# Nanobody variants against an HTH hxlR-type domain-containing protein

Target, an HTH hxlR-type domain-containing protein: MRDVLDRIGDQWSMLVLSSLWEGTKRFNELGRQIGDISKQMLSRTLRRLEQDGFVRRTVYAEVPPRVEYELTDLGRSFMEPMRALVVWADENHAAIRAARNHYQD

Starting nanobody, numbered sequentially rather than by an antibody scheme: QLQLVESGGGLVQPGGSLRLSCEASGFISNIGVVYWYRQAPGKQRELVAFIASDGYTKYADSVKGRFTISRDNAKNTVYLQMNSLRPEDTAIYYCVTIRLVEGRLRLYWGKGTPVTVSS

Structure prediction before any mutation:
């Protein structure tokens, strides 16, 4: 049995979902915005997110075919707890740095 | 580079209305997803509403039916129409966006616009 957190809690999944939160994107746009992800890892991550129902992949019948990715309603629902976490981290960043600095002593 | 500036706050009587604006400036092609937060004196910030890039909206239960969020992408501006205002709506209102910049999530807050609802 797979844990949902194990499938979505990795850095690549979080970055892909965050990029698509800004709007619909093509594969190469996602890669450029994330920056340091390999094409193989991006492809694997998108496939997993599509399989789990977070991302919708749409193929437009053109020559060559145009492929776009967007968040599903489930994907959008995840962005709410993620936003809350980002805000929490921003509010607590100084306290966390202070605790880290004291640990070395 | 990206700056958010709120405006439209002020003093209003209970039952009154205000329209807040959140304008994005800097090198930006669109304002993205915008959240409105508010913070009353002595309380924690709370989410009021948000509007996604595609126009999807969501509201806190405390403001449903009274507040309406909208966007004008041509002006890089998001609006919060606040009707039927009550004293408990008194707070500093902030607009906020989260963007992925150079592989990092960055949080952008406006400076806030105060709203006072008082008789």
């Amino acid at each position: 049995m797979r844990d949902v957190l194990d499938r979505i809690g990795d850095q690549w999944s979080m970055l892909v979902l965050s990029s698509l939160w800004e709007g619909t994107k093509r594969f190469n746009e996602l890669g450029r915005q994330i920056g340091d992800i390999s094409k193989q890892m991006l492809s694997r991550t998108l496939r997993r997110l599509e399989q789990d129902g977070f991302v919708r992949r749409t193929v437009y019948a053109e020559v060559p075919p145009r492929v776009e990715y967007e968040l599903t309603d489930l994907g959008r629902s995840f962005m709410e707890p993620m936003r809350a976490l980002v805000v929490w981290a921003d509010e607590n960043h100084a306290a966390i740095r202070a605790a880290r600095n004291h640990y070395q002593d | 580079q990206l700056q958010l500036v709120e405006s439209g706050g002020g003093l209003v009587q209970p039952g009154g209305s205000l329209r807040l604006s959140c304008e994005a400036s800097g090198f930006i092609s669109n304002i993205g997803v915008v959240y409105w937060y508010r913070q009353a004196p002595g309380k924690q910030r709370e989410l009021v509403a948000f509007i996604a890039s595609d126009g999807y909206t969501k509201y806190a239960d405390s403001v449903k039916g009274r507040f309406t969020i909208s966007r004008d992408n041509a002006k890089n501006t998001v609006y919060l129409q606040m009707n039927s205002l009550r004293p408990e709506d008194t707070a500093i209102y902030y607009c906020v966006t989260i963007r992925l910049v150079e592989g990092r999530l960055r949080l952008y807050w406006g400076k806030g616009t105060p709203v006072t609802v008082s008789s």

All structures and outcomes described here are model predictions, not experimental measurements.

Variant 1. E102K, in CDR3, is predicted to be neutral. The glutamate only grazes target Q33, while the lysine forms a hydrogen bond with it, backbone to backbone. Such a bond needs no particular side chain, which may be why reversing the charge matters so little. The starting design remains the parent sequence.

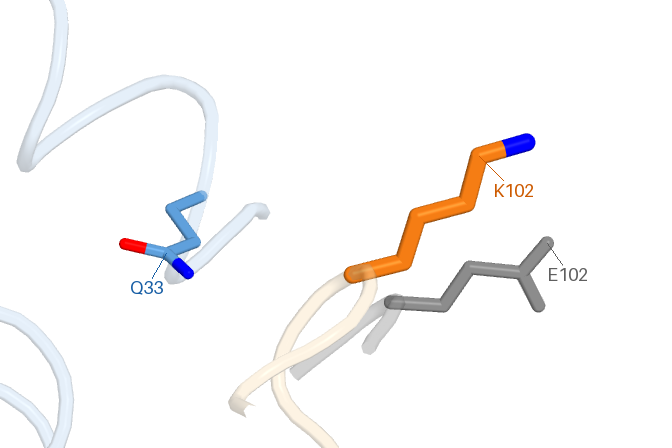
E102K beside target Q33, with the old side chain in gray, the new one in orange and the target in blue. Throughout, dashed lines are the polar contacts of just the one model drawn; the text goes by what most predictions agree on, which may be fewer bonds.

Variant 2. D54Y, in CDR2, is predicted to weaken binding greatly. The aspartate forms a salt bridge with target R76, and with tyrosine in its place the model cannot position the nanobody reliably. A bulky, uncharged ring is presumably a poor replacement for a carboxylate facing arginine. D54 stays.

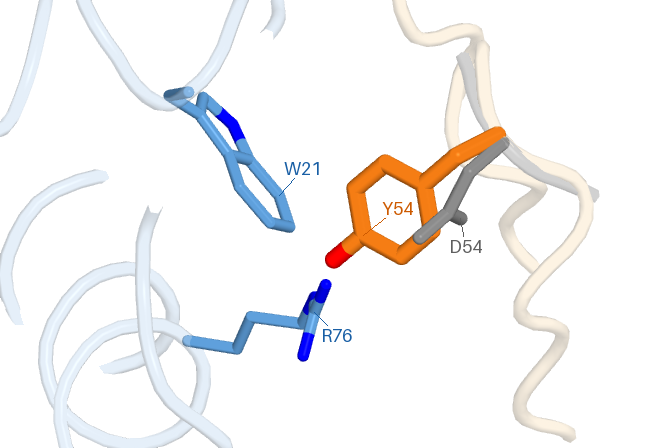
D54Y laid onto the pose of the parent sequence, with target W21 and R76.

Variant 3. With G103Y in CDR3, computed binding goes down. The glycine lies just within reach of target L15, Q33 and I34, whereas the tyrosine rests against target I34 and G35. This closer contact does not explain the decline, and the substitution is dropped.

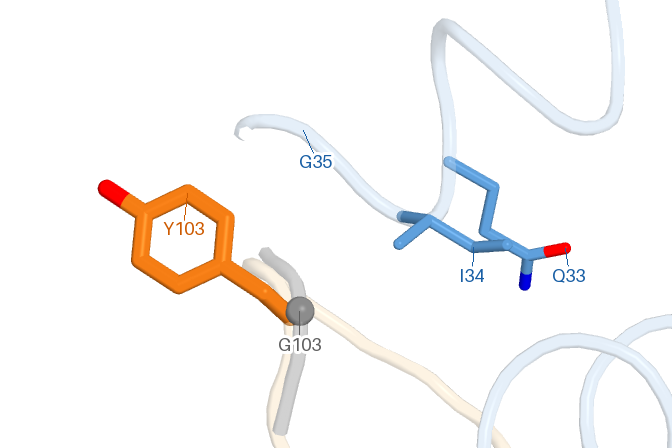
G103Y with target Q33, I34 and G35.

Variant 4. L100K, in CDR3, makes the nanobody far less likely to bind, by the model. The leucine nestles among target L15, S19, Q33 and I34, with backbone hydrogen bonds to target E22 and Q33. No dependable complex emerges for the lysine variant. A likely reason is the cost of burying a charge in this partly hydrophobic patch. The parent sequence is unchanged.

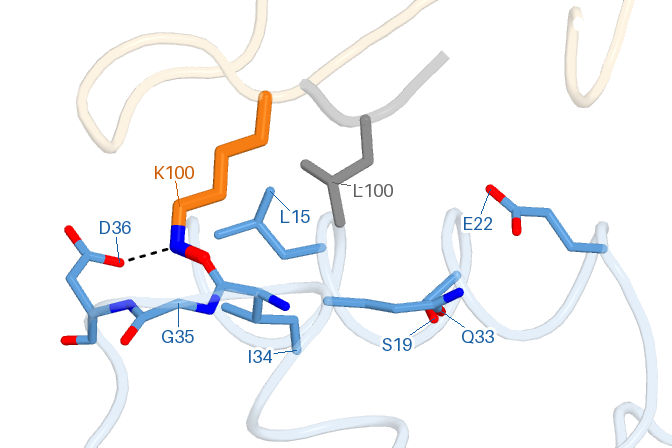
L100K among target L15, S19, E22, Q33 and I34.

Variant 5. Y35L, in CDR1, is predicted to be deleterious. The tyrosine hydrogen bonds to target W21 and lies against target R83. Leucine keeps the R83 contact but has no polar side-chain group to offer W21, suggesting that hydrophobic contact alone falls short here. Y35 is retained.

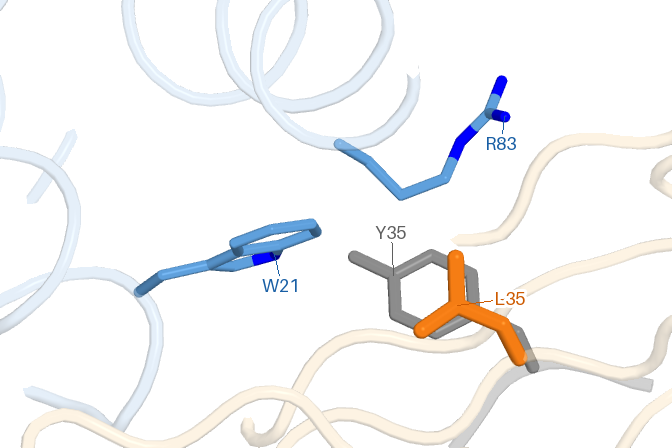
Y35L with target W21 and R83.

Variant 6. Computed binding falls sharply with L100R in CDR3. In place of the leucine's fit against target L15, S19, Q33 and I34, the model finds no arrangement it can trust. Arginine thus behaves like lysine, supporting the inference that a long, positively charged side chain does not suit this patch. The leucine stays.

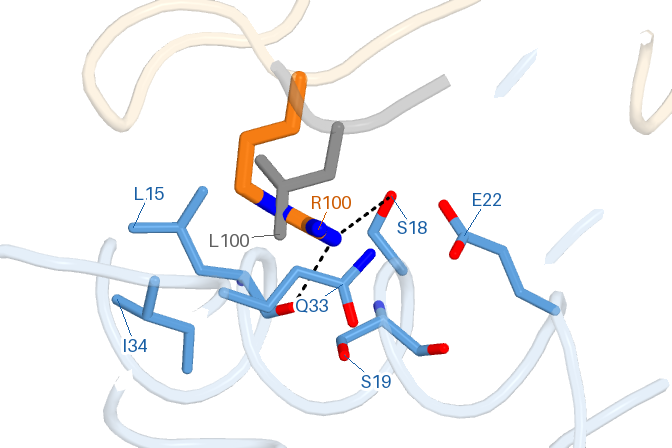
L100R among target L15, S18, S19, E22, Q33 and I34.

Variant 7. Y35F, in CDR1, is predicted to weaken binding. The ring still meets target R83, but without the hydroxyl the hydrogen bond to target W21 is gone. Elsewhere, binder L47 gains contact with target E80, and binder F50 and A52 with target M79, while F50 leaves W21 and binder L100 loses its backbone bond to target E22. Together with Y35L, this points to the hydroxyl as a useful part of the tyrosine, which is kept.

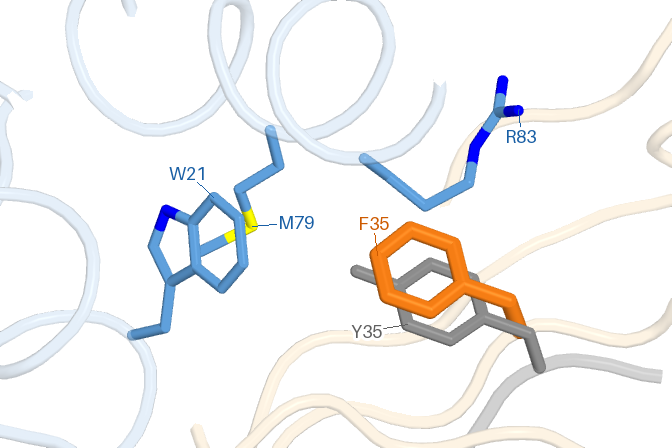
Y35F with target W21, M79 and R83.

Variant 8. The nanobody carrying V33L, in CDR1, is less likely to bind, by the model. Both valine and leucine touch target W21. However, binder Y35 loses its hydrogen bond to W21, and binder F50 separates from target W21 and E80. A new salt bridge between binder R45 and target E91 does not make up the difference. The larger side chain may push its neighbors away from the target, and it is not adopted.

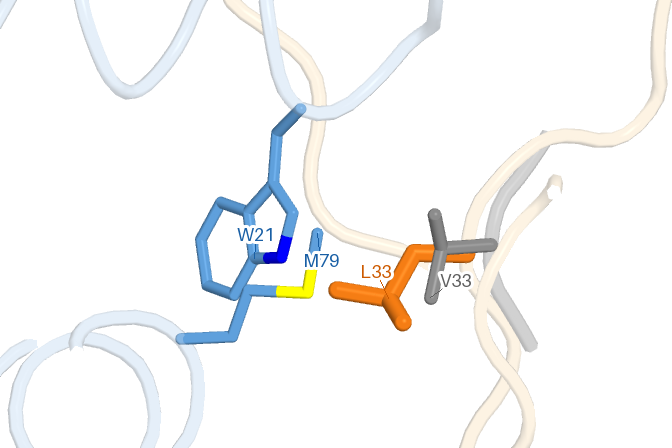
V33L with target W21 and M79.

Variant 9. With L100F in CDR3, computed binding goes down. The phenylalanine keeps contact with target L15, S19 and Q33 and adds S18, but gives up target I34 and the backbone bonds to E22 and Q33. Binder I98 also loses touch with target V86. A hydrophobic ring seems better tolerated than a positive charge, yet its shape probably disturbs how the loop sits. The parent sequence stands.

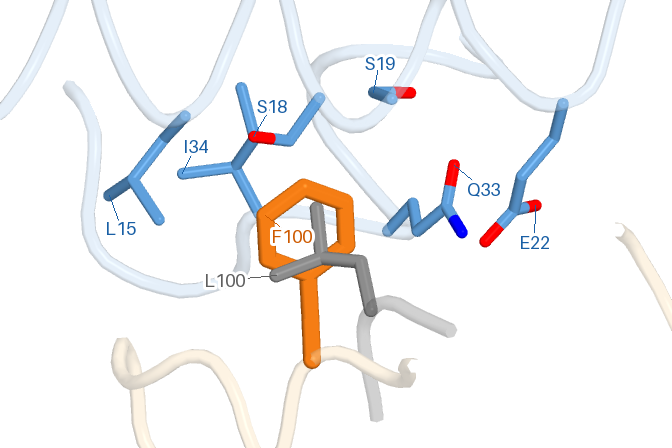
L100F among target L15, S18, S19, E22, Q33 and I34.

Variant 10. V33M, in CDR1, is predicted to be strongly deleterious. Valine sits against target W21, while the methionine variant cannot be placed on the target with any certainty. As with V33L, the side chain is still hydrophobic but longer, so room beside W21 appears limited. V33 stays.

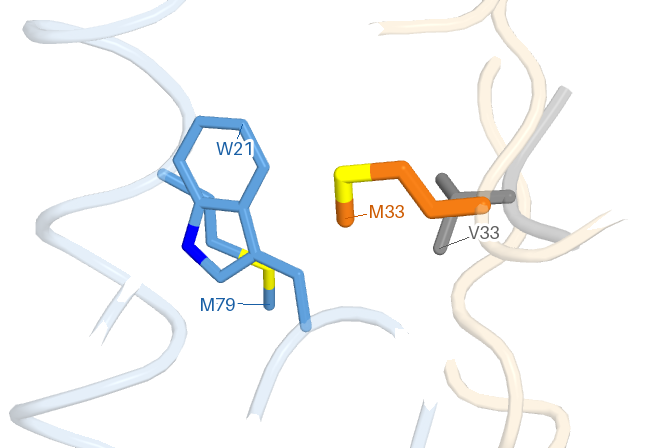
V33M with target W21 and M79.

Variant 11. G103R, in CDR3, is predicted to strengthen binding. Where glycine only skims the surface, arginine lies along target W12, L15 and I34, hydrogen bonds to Q11 and forms a salt bridge with D36. Binder R99 also gains a salt bridge with target E22, and binder I98 meets target W21 as binder F50 leaves it. Since tyrosine lowers computed binding here, the benefit probably comes from a flexible chain with a charged tip rather than from bulk alone. This variant becomes the parent sequence.

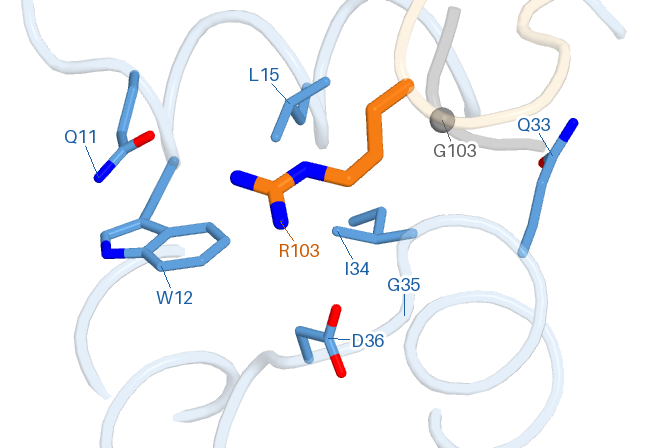
G103R with target Q11, W12, L15, I34 and D36.

Variant 12. With L107T in CDR3, computed binding goes up. The leucine contacts target V86, V87 and D90. Threonine gives up the valines but stays against D90 and hydrogen bonds to it. A small hydroxyl-bearing side chain is plausibly a better neighbor for that carboxylate than a purely hydrocarbon one. L107T joins G103R in the parent sequence.

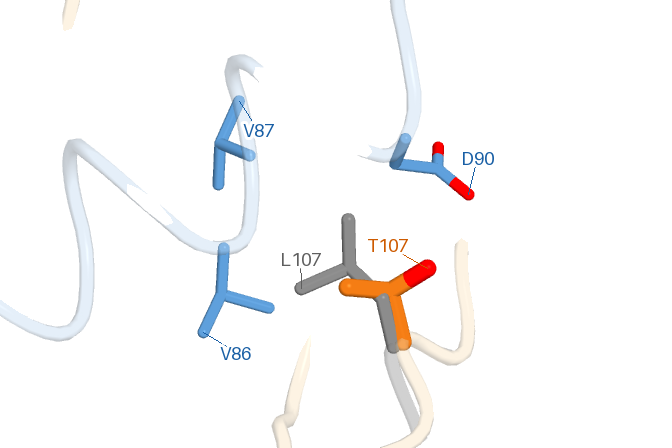
L107T with target V86, V87 and D90.

Variant 13. D54Y, now made in CDR2 of the G103R/L107T parent sequence, is predicted to weaken binding greatly. The tyrosine leans on target R76 but cannot reproduce the aspartate's salt bridge, and binder Y35 loses a hydrogen bond that it makes to target E80 in this background. Although D54 sits near the like charge of target E70, its pairing with R76 appears to outweigh any repulsion. The substitution is again discarded.

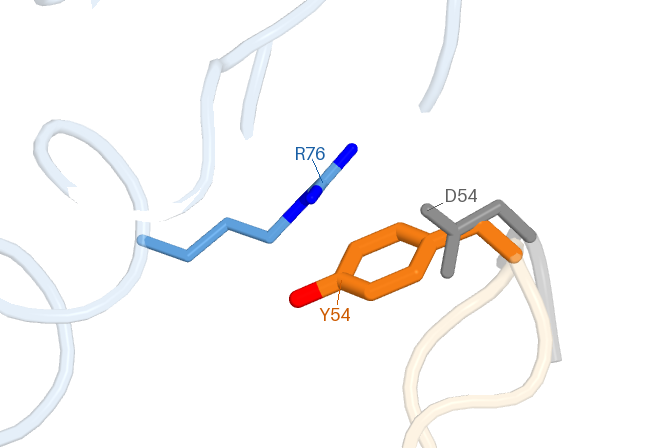
D54Y beside target R76.

Variant 14. Y56I, in CDR2, leaves computed binding about the same. The tyrosine rests against target R76, whereas isoleucine only brushes target D73 and R76. The hydrogen bond from binder S53 to the backbone of target E22 also disappears. Neither that bond nor the ring contact seems to contribute much. The parent sequence keeps Y56.

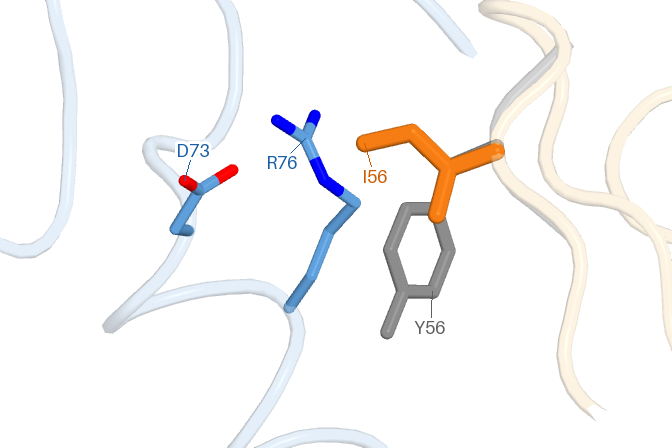
Y56I with target D73 and R76.

Variant 15. L105I, in CDR3, makes the nanobody far less likely to bind, by the model. Leucine contacts target S18, W21 and V86, and isoleucine trades W21 for target L15. Binder I98 also loses W21, and binder Y35 its hydrogen bond to target E80. Other shifts look favorable: binder F50 regains W21, binder K58 forms a salt bridge with E80, and binder D54 is no longer close to target E70. Branching nearer the backbone may upset the fit around W21, though the contacts do not fully explain so large a drop. L105 is retained.

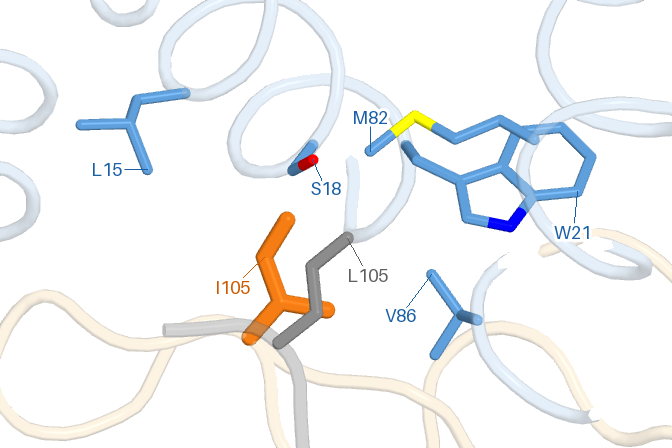
L105I among target L15, S18, W21, M82 and V86.

Variant 16. A52W, in CDR2, is predicted to be beneficial. The alanine scarcely reaches target R76, while the tryptophan spreads across target W21, L71, R76 and M79. Its broad ring probably fills a largely hydrophobic space that a methyl group leaves open. Binder S53 loses its bond to the backbone of target E22, which again appears dispensable. The parent sequence becomes A52W/G103R/L107T.

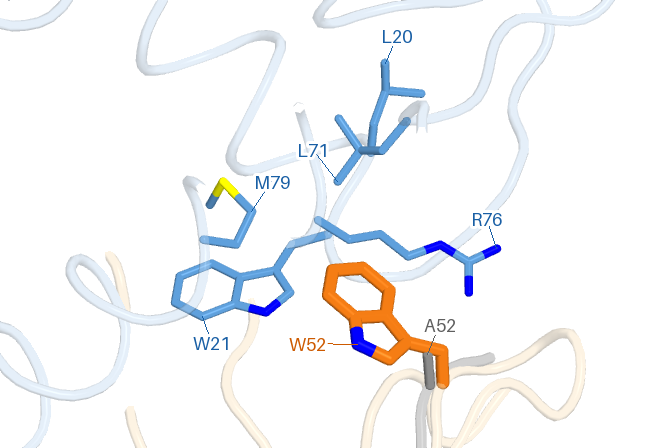
A52W among target L20, W21, L71, R76 and M79.

Variant 17. With Y56F in CDR2, the nanobody is about as likely to bind as before, by the model. Both rings lie against target R76, so the hydroxyl seems to add little, in contrast to that of binder Y35. The substitution is not carried forward.

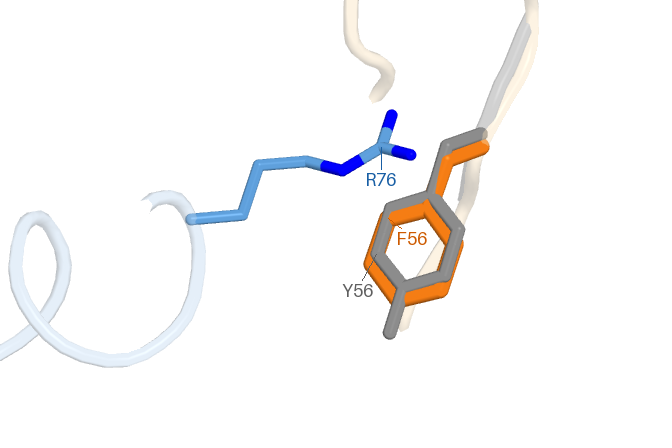
Y56F beside target R76.

Variant 18. S53R, in CDR2, is predicted to be neutral. In this parent sequence the serine makes only glancing contact with target E22 and G23. Arginine likewise just grazes E22 and forms no salt bridge, so merely placing an opposite charge nearby appears to bring no advantage. S53 stays.

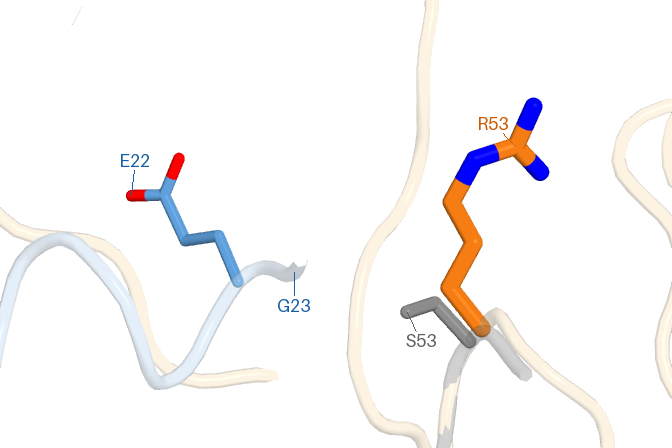
S53R with target E22 and G23.

The best design overall is A52W/G103R/L107T. It is predicted to be far more likely to bind than the starting nanobody, and its interface is modelled with confidence.

Final sequence: QLQLVESGGGLVQPGGSLRLSCEASGFISNIGVVYWYRQAPGKQRELVAFIWSDGYTKYADSVKGRFTISRDNAKNTVYLQMNSLRPEDTAIYYCVTIRLVERRLRTYWGKGTPVTVSS

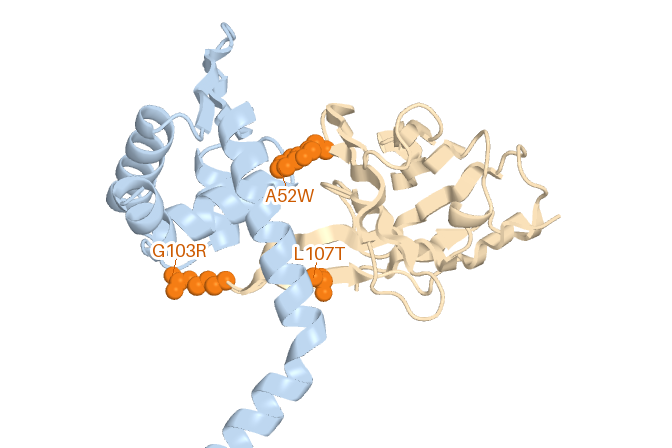
The final complex, with the target in pale blue, the nanobody in pale orange and the side chains of A52W/G103R/L107T as orange spheres.

The predictions favor a binder that surrounds target W21 with closely fitted side chains. In the final design these are binder V33, Y35, W52, I98 and L105. Position 52 has room for a large aromatic ring that also reaches target L71, R76 and M79. Position 33 does best with compact valine, position 35 with a tyrosine that can hydrogen bond, and position 105 with leucine rather than its isomer. On the patch formed by target L15, S19 and Q33, the preferred residue among those tried is leucine at binder position 100, with its backbone hydrogen bonds intact.

Around this core, the predictions favor polar side chains matched to their partners: aspartate at binder position 54 for target R76, threonine at 107 for target D90, and arginine at 103 along target W12 and L15. That arginine's bonds to target Q11 and D36 are absent from the final model, so they are less certain than its nonpolar contacts. Binder Y37, F50, R99 and W109 add contacts with target R83, E80, E22 and V87, respectively, but no variant tests them. Binder positions 53, 56 and 102 accept the substitutions tried with little predicted effect.

By the model, the changes to avoid in the binder are a positive charge or a phenyl ring at 100, a longer side chain at 33, loss of the hydroxyl at 35, isoleucine at 105, and tyrosine at 54 or 103. Near target W21, even a chemically conservative substitution can carry a large predicted cost.